# Side chains at the interface of a minibinder and a phage integrase domain

The binder covers a mostly helical surface of its target, a phage integrase central domain-containing protein from Pseudomonadota. The patch combines a tryptophan, prolines, alanines and larger aliphatic side chains with several polar and charged groups.

Target sequence: MRLQEQNKPKIPTLEASARLVYESLLPGWKNPKHGKQWITTLEQYAFPTIGAISIDTITPAHIASVLQPIWLTIPETASRVKQRLHAVMA

Starting minibinder, 89 residues: MSKKQKIKSKKLMKLIKDLADLLEYLTEHAYTKEDIKVVMSVTASAINHYQNVSLPEAKKNGDKELAEHIKKNVAKLKKLLAELEKKAQ

Modelled complex:
Amino acid sequence: MRLQEQNKPKIPTLEASARLVYESLLPGWKNPKHGKQWITTLEQYAFPTIGAISIDTITPAHIASVLQPIWLTIPETASRVKQRLHAVMA
Amino acid sequence: MSKKQKIKSKKLMKLIKDLADLLEYLTEHAYTKEDIKVVMSVTASAINHYQNVSLPEAKKNGDKELAEHIKKNVAKLKKLLAELEKKAQ
């Protein structure tokens, strides 16, 4: 029993964590369309690469892999993805 | 420069600094061989792009402030790459 109770609660994936954060932010958005864009940006640019990874095991390489394809080509979007990942991982 | 060109230039300067600051953070937190290799690759790619694409364009446009900003950040990125190479040993 003791060894299988885990020394921590189950750690969610990045995607699960992001959706929980998104849900917590919903009451504060006056415009639902703006709120939807918050999560759809992560759905498009972060989840395909790192969405399934447990949030506590996200590494510098994972962050770089998400942002590297877009930082030089669509840098405003990359900055938003960076900000939202920071909010999720805080 | 036109007002439109000045706005584009200032945006690019901020985004270049933001990427350099991110790569500095990732360099600080890269400990495994995999992390170091990936951060090195991204850093080298940024150096190549800024030095060989962005800097010549800034010079061609006569945008001295942007050109100096790019040179400064490329120098910072080269220091980060050297630090990563040392970590990889």

Every structure and binding effect described here is a computed prediction, and none has been measured.

Two binder helices form the starting interface. On helix 1, Leu15 meets target Pro75, while Asp18, Leu19 and Leu22 gather around target Trp71, and Leu26 rests against target Pro60, Ile63 and Ala64. On helix 2, Asp35 hydrogen-bonds to target Thr59 and the backbone of target Ala61. Further along, Val38 touches target Ala61, Val42 meets target Gln68, and His49 and Tyr50 lie against target Leu72.

All substitutions are in the binder. Each variant is built from, and compared with, the parent sequence, meaning the best design up to that point.

## 1. D18F

In your opinion, does D18F push the binder's affinity up or down?

Prediction: Down, by a wide margin. Binder Asp18, on helix 1, lies against target Trp71. A phenylalanine might seem a natural partner for that ring, yet the variant cannot be placed on the target with confidence. The site may need a smaller or more polar side chain.

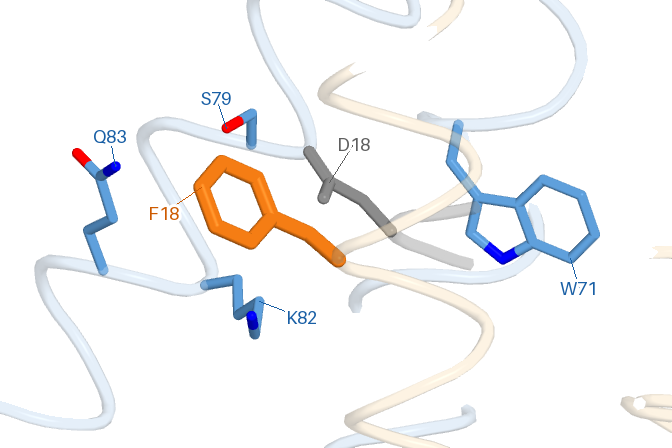
D18F near target Trp71, Ser79, Lys82 and Gln83, with the old side chain in gray, the new one in orange and target residues in blue. Each close-up shows one of several predicted models, with close polar atoms joined by dashes; the text follows the consensus of the predictions, so the two can differ.

## 2. K11G

Does K11G weaken or strengthen binding to the target?

Prediction: It weakens binding greatly. Binder Lys11, on helix 1, only grazes target Glu76, but with glycine no reliable complex emerges. So slight a contact hardly explains the result. Glycine may destabilize the helix, and a longer-range attraction between opposite charges may also be lost.

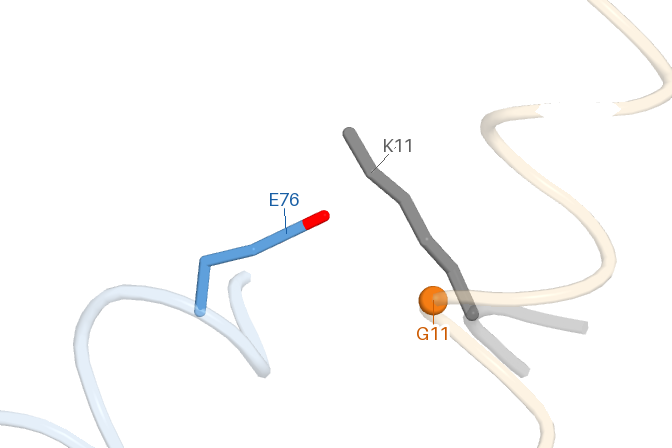
K11G beside target Glu76.

## 3. L15Y

Would L15Y strengthen how the binder grips the target?

Prediction: Yes, it strengthens binding. On helix 1, binder Leu15 contacts only target Pro75, whereas tyrosine also reaches target Glu76 and Ser79. Aromatic rings often sit well against proline, and the hydroxyl probably suits these polar neighbors. L15Y joins the parent sequence.

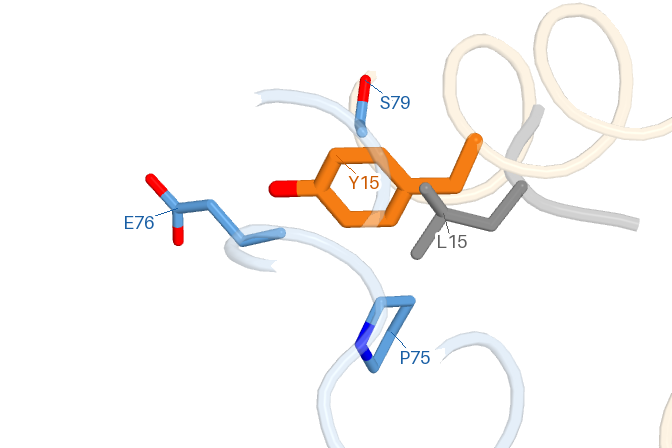
L15Y with target Pro75, Glu76 and Ser79.

## 4. L22P

Which way do you think L22P moves affinity, up or down?

Prediction: Sharply down. In the parent sequence, binder Leu22 nestles against target Ile63, Trp71 and Lys82. The proline variant has no dependable bound arrangement. Proline lacks the backbone hydrogen that a helix uses for bonding, so it likely distorts helix 1 as well as removing leucine's nonpolar bulk.

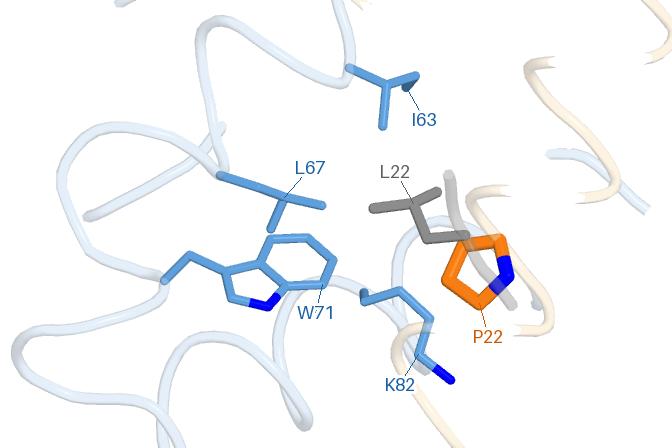
L22P among target Ile63, Leu67, Trp71 and Lys82.

## 5. D18P

Does D18P make binding weaker or stronger?

Prediction: Much weaker. Binder Asp18 now hydrogen-bonds to target Ser79. Proline loses that bond and only brushes target Trp71 and Lys82. On helix 2, binder Asp35 also loses its contact with target Pro60 and its bond to the backbone of target Ala61, suggesting that a disturbed helix 1 shifts how the whole binder sits.

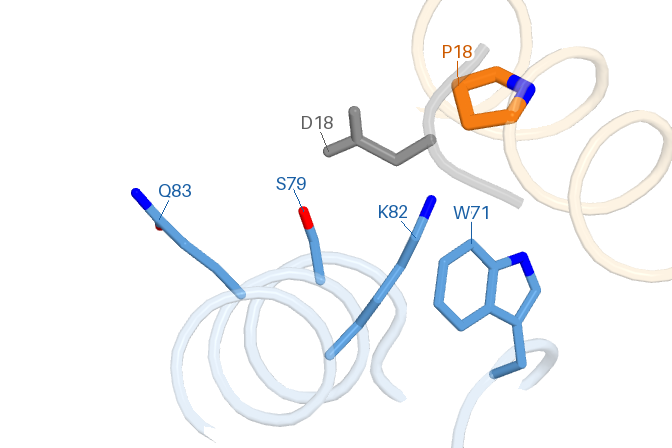
D18P with target Trp71, Ser79, Lys82 and Gln83.

## 6. V38W

Would V38W tighten the binder's hold on the target?

Prediction: No, it loosens the hold severely. Binder Val38, on helix 2, rests against target Ala61, and with tryptophan the binder's placement becomes uncertain. A valine facing an alanine implies a close approach, which probably leaves little room for a double ring.

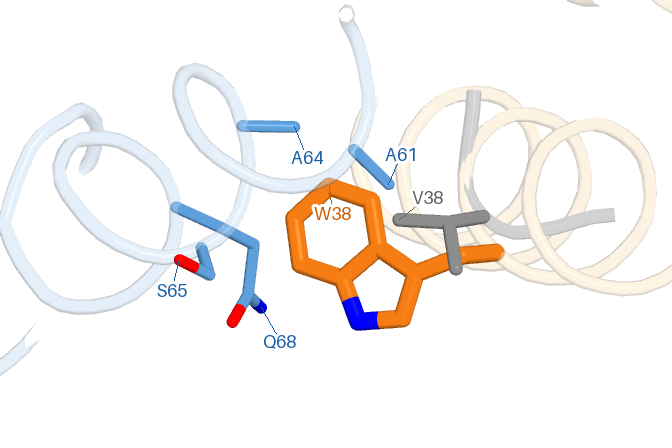
V38W near target Ala61, Ala64, Ser65 and Gln68.

## 7. D35E+V42A

What is your view: does D35E+V42A raise or lower affinity?

Prediction: It lowers affinity greatly. On helix 2, binder Asp35 touches target Pro60 and bonds to the backbone of target Ala61, while binder Val42 contacts target Gln68 and Trp71. The variant yields no trustworthy complex. Glutamate may be too long for the backbone bond, and alanine offers less nonpolar surface, but the two effects cannot be separated.

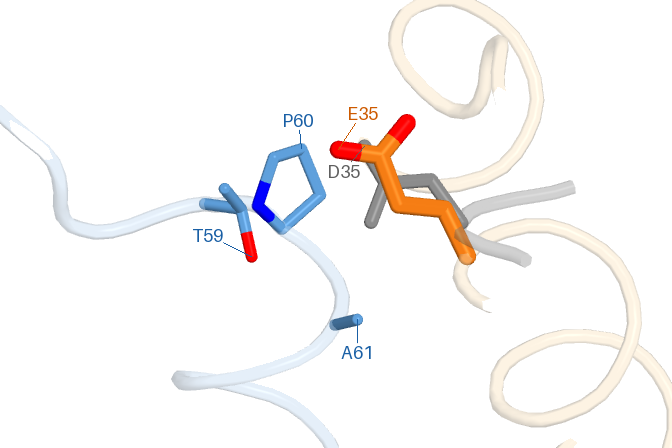
The D35E substitution with target Thr59, Pro60 and Ala61.

## 8. V42F

Does V42F weaken or strengthen binding to the target?

Prediction: It strengthens binding greatly. At binder position 42, phenylalanine keeps valine's contacts with target Gln68 and Trp71 and adds target Ala64 and Leu67. The ring appears to fill a largely nonpolar space that valine cannot span. Binder Tyr15 loses touch with target Ser79, apparently an affordable cost. V42F is carried forward alongside L15Y.

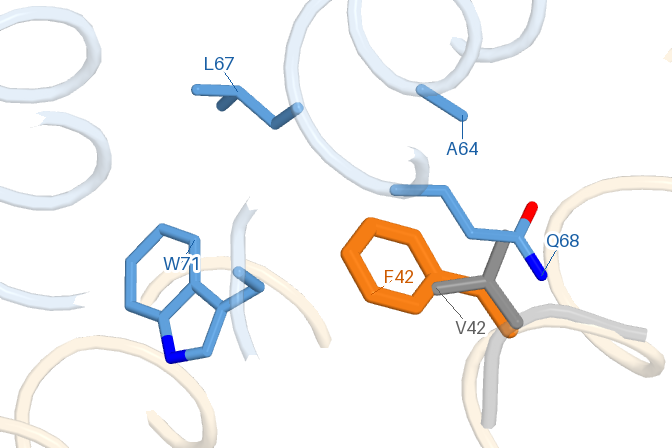
V42F with target Ala64, Leu67, Gln68 and Trp71.

## 9. L26I

Would L26I give the binder a firmer grip?

Prediction: No, it weakens the grip. Binder Leu26, on helix 1, contacts target Pro60 and Ile63. Isoleucine keeps the first but trades the second for target Ala64.

Other contacts shift too. Binder Tyr15 gains a backbone hydrogen bond with target Trp71 and touches target Ser79, and binder Tyr25 reaches target Pro60. However, binder Asp18 loses its bond to target Ser79, and binder Leu22 and Asp35 part from target Leu67 and Pro60, respectively. Branching closer to the backbone seems to reseat the binder less favorably.

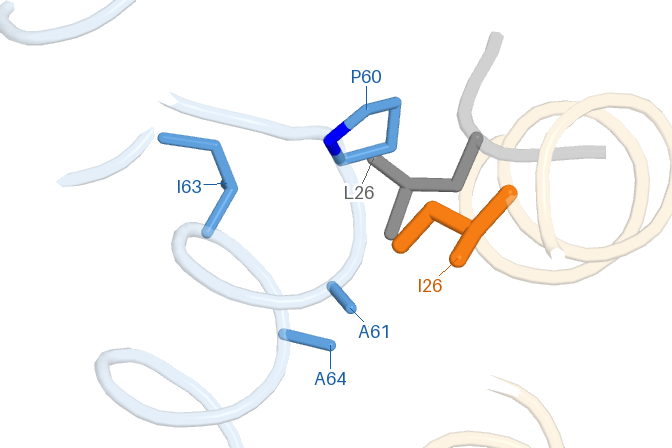
L26I near target Pro60, Ala61, Ile63 and Ala64.

## 10. V38D

Do you expect V38D to push affinity up or down?

Prediction: Neither direction, it seems. Like valine, aspartate at binder position 38 touches target Ala61. Binder Glu34 now meets that alanine too, and binder Ser41 hydrogen-bonds to target Gln68. Taken with V38W, this suggests that size matters more than polarity here. The parent sequence keeps Val38.

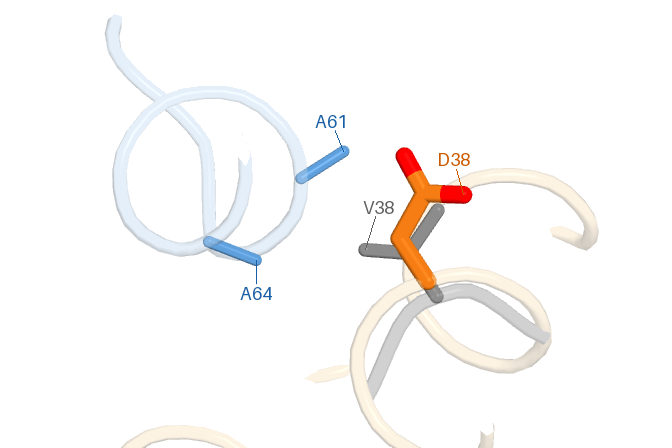
V38D beside target Ala61 and Ala64.

## 11. D18I+Y50V

Is binding weakened or strengthened by D18I+Y50V?

Prediction: Weakened, and heavily. Isoleucine at binder position 18 still lies against target Trp71 but cannot make aspartate's hydrogen bond to target Ser79. On helix 2, binder Tyr50 skims target Trp71 and Leu72, whereas valine makes no lasting contact. Either substitution could be responsible, though the result fits the earlier losses when position 18 becomes nonpolar.

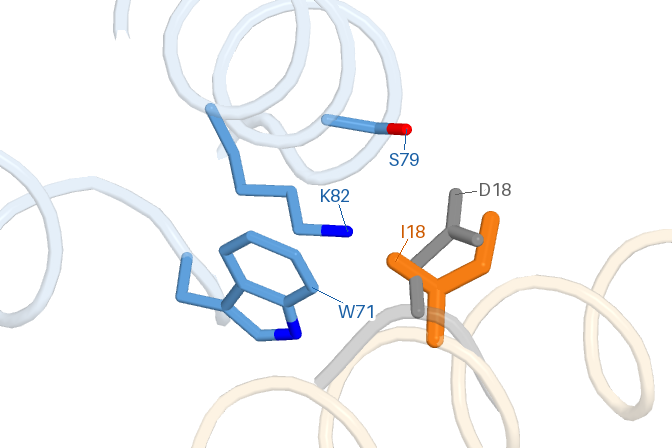
The D18I substitution with target Trp71, Ser79 and Lys82.

## 12. V38W+F42H

Would V38W+F42H strengthen the binder's hold?

Prediction: No, the hold is far weaker. In the parent sequence, binder Val38 meets target Ala61, and binder Phe42 covers target Ala64, Leu67, Gln68 and Trp71. The variant settles into no convincing position. V38W is already damaging alone in variant 6, so although histidine may be too polar for its site, its share of the loss is unknown.

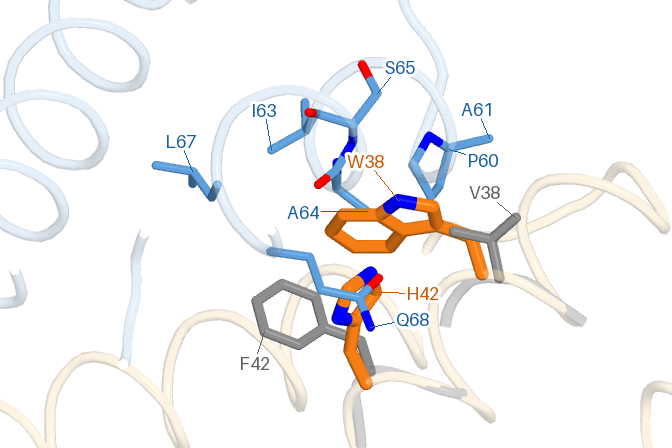
V38W+F42H laid onto the parent's pose, with target residues including Ala61, Ala64, Leu67 and Gln68.

## 13. D18E+F42W

In your judgment, does D18E+F42W send affinity up or down?

Prediction: Up. Binder Glu18 preserves aspartate's contact with target Trp71 and its hydrogen bond to target Ser79. Binder Trp42, like phenylalanine, covers target Ala64, Leu67, Gln68 and Trp71. Elsewhere, binder Tyr15 gains a backbone hydrogen bond with target Trp71 and regains target Ser79, while binder Leu22 leaves target Leu67.

Both substituted positions keep their partners, so the contacts do not show which one helps. Longer reach or a broader ring could each refine the fit. Both substitutions enter the parent sequence.

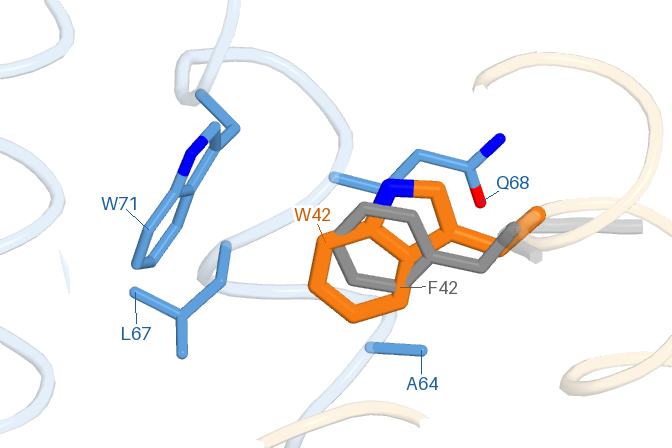
The F42W substitution with target Ala64, Leu67, Gln68 and Trp71.

## 14. W42L

Does W42L weaken or strengthen binding to the target?

Prediction: It weakens binding. Leucine at binder position 42 retains target Ala64 and Gln68 but loses target Leu67 and Trp71. Binder Val38 and Val39 pick up target Ala64 and Pro60, respectively, and binder Ser41 hydrogen-bonds to target Gln68, without making up the difference. Nonpolar character alone seems insufficient at a site that rewards the span of a large ring.

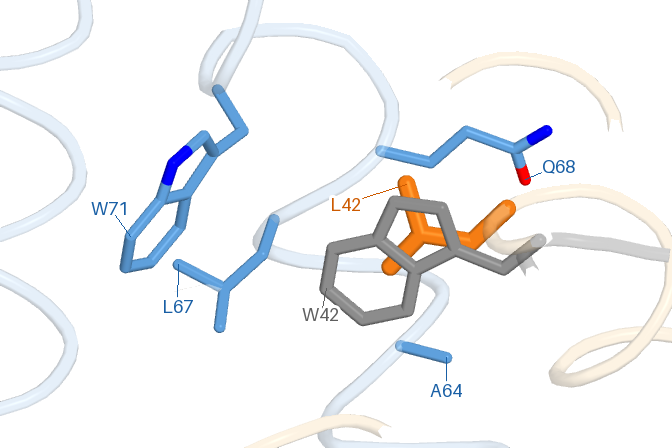
W42L near target Ala64, Leu67, Gln68 and Trp71.

## 15. W42F+A67E

Would W42F+A67E improve how the binder grips the target?

Prediction: No, binding stays roughly where it is. Binder Phe42 touches the same target residues as tryptophan. Binder position 67, on helix 3, has no persistent target contact as either alanine or glutamate. Binder Glu18 gains a salt bridge with target Lys82, and binder Val38 reaches target Ala64, with no evident net benefit. Neither substitution is kept.

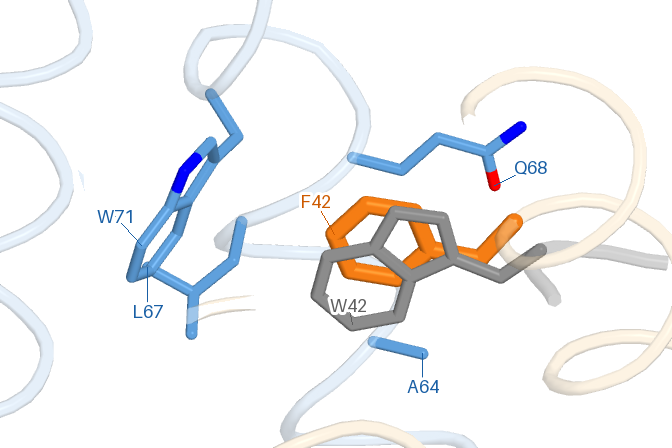
The W42F substitution with target Ala64, Leu67, Gln68 and Trp71.

## 16. L19Y+V38W

Would you say L19Y+V38W moves affinity up or down?

Prediction: Far down. On helix 1, binder Tyr19 keeps leucine's contact with target Trp71 and adds hydrogen bonds to the target backbone at Pro75 and Ser79. Binder Trp38 extends beyond target Ala61 to target Ala64 and Ser65. These added contacts do not explain the loss. Crowding by Trp38 is plausible, since every variant containing it fares badly, but the effect of L19Y alone is unknown.

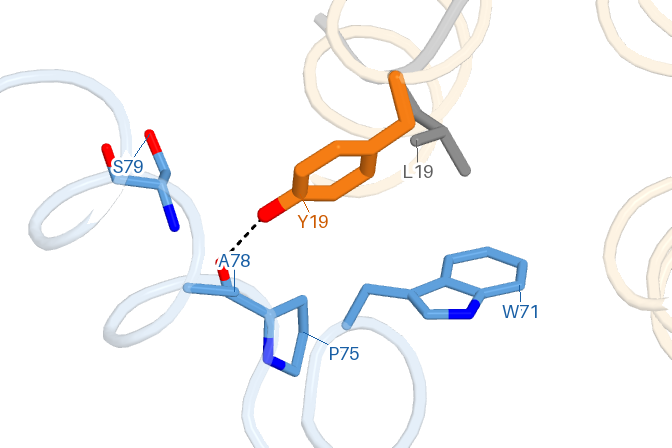
The L19Y substitution with target Trp71, Pro75, Ala78 and Ser79.

## 17. W42F

Does W42F by itself weaken or strengthen binding?

Prediction: Neither; it is about steady. Binder Phe42 again keeps tryptophan's contacts with target Ala64, Leu67, Gln68 and Trp71. Binder Glu18 forms a salt bridge with target Lys82, and binder Leu22 touches target Trp71. The two rings look interchangeable here, which points to D18E as the likelier source of the gain in variant 13. The parent sequence retains Trp42.

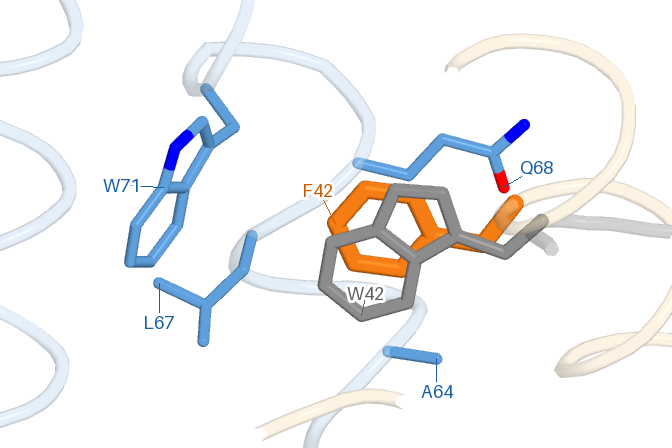
W42F beside target Ala64, Leu67, Gln68 and Trp71.

## What this target wants from a binder

The best design overall is variant 13, which carries L15Y+D18E+V42W relative to the start. It is predicted to bind far better than the starting sequence, and its interface is modelled with confidence.

Final sequence: MSKKQKIKSKKLMKYIKELADLLEYLTEHAYTKEDIKVVMSWTASAINHYQNVSLPEAKKNGDKELAEHIKKNVAKLKKLLAELEKKAQ

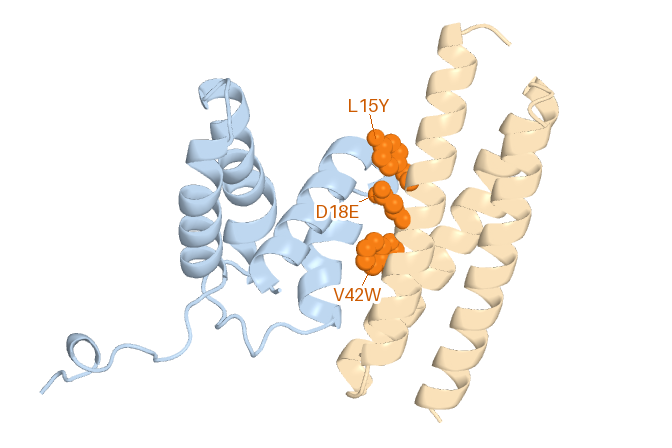
The whole final complex, with the target in pale blue, the binder in pale orange and the side chains that differ from the start as orange spheres.

The predictions favor an interface organized around target Trp71. Binder position 42 does best with a large aromatic side chain, phenylalanine or tryptophan, that reaches this residue along with target Ala64, Leu67 and Gln68. At binder position 15, tyrosine improves on leucine, covering target Pro75, Glu76 and Ser79. Binder position 18 favors an acidic side chain, probably glutamate over aspartate, that can lie against target Trp71 while hydrogen-bonding to target Ser79.

Around these positions, the predictions support keeping binder Leu26 against target Pro60 and Ile63, and a compact residue at binder position 38 opposite target Ala61. Binder Leu19, Leu22, Asp35, His49 and Tyr50 complete the modelled interface, though these variants say less about their ideal side chains.

The changes to avoid, by the same predictions, are proline at binder position 18 or 22, glycine at 11, a nonpolar residue at 18, isoleucine at 26, tryptophan at 38 and a smaller aliphatic residue at 42.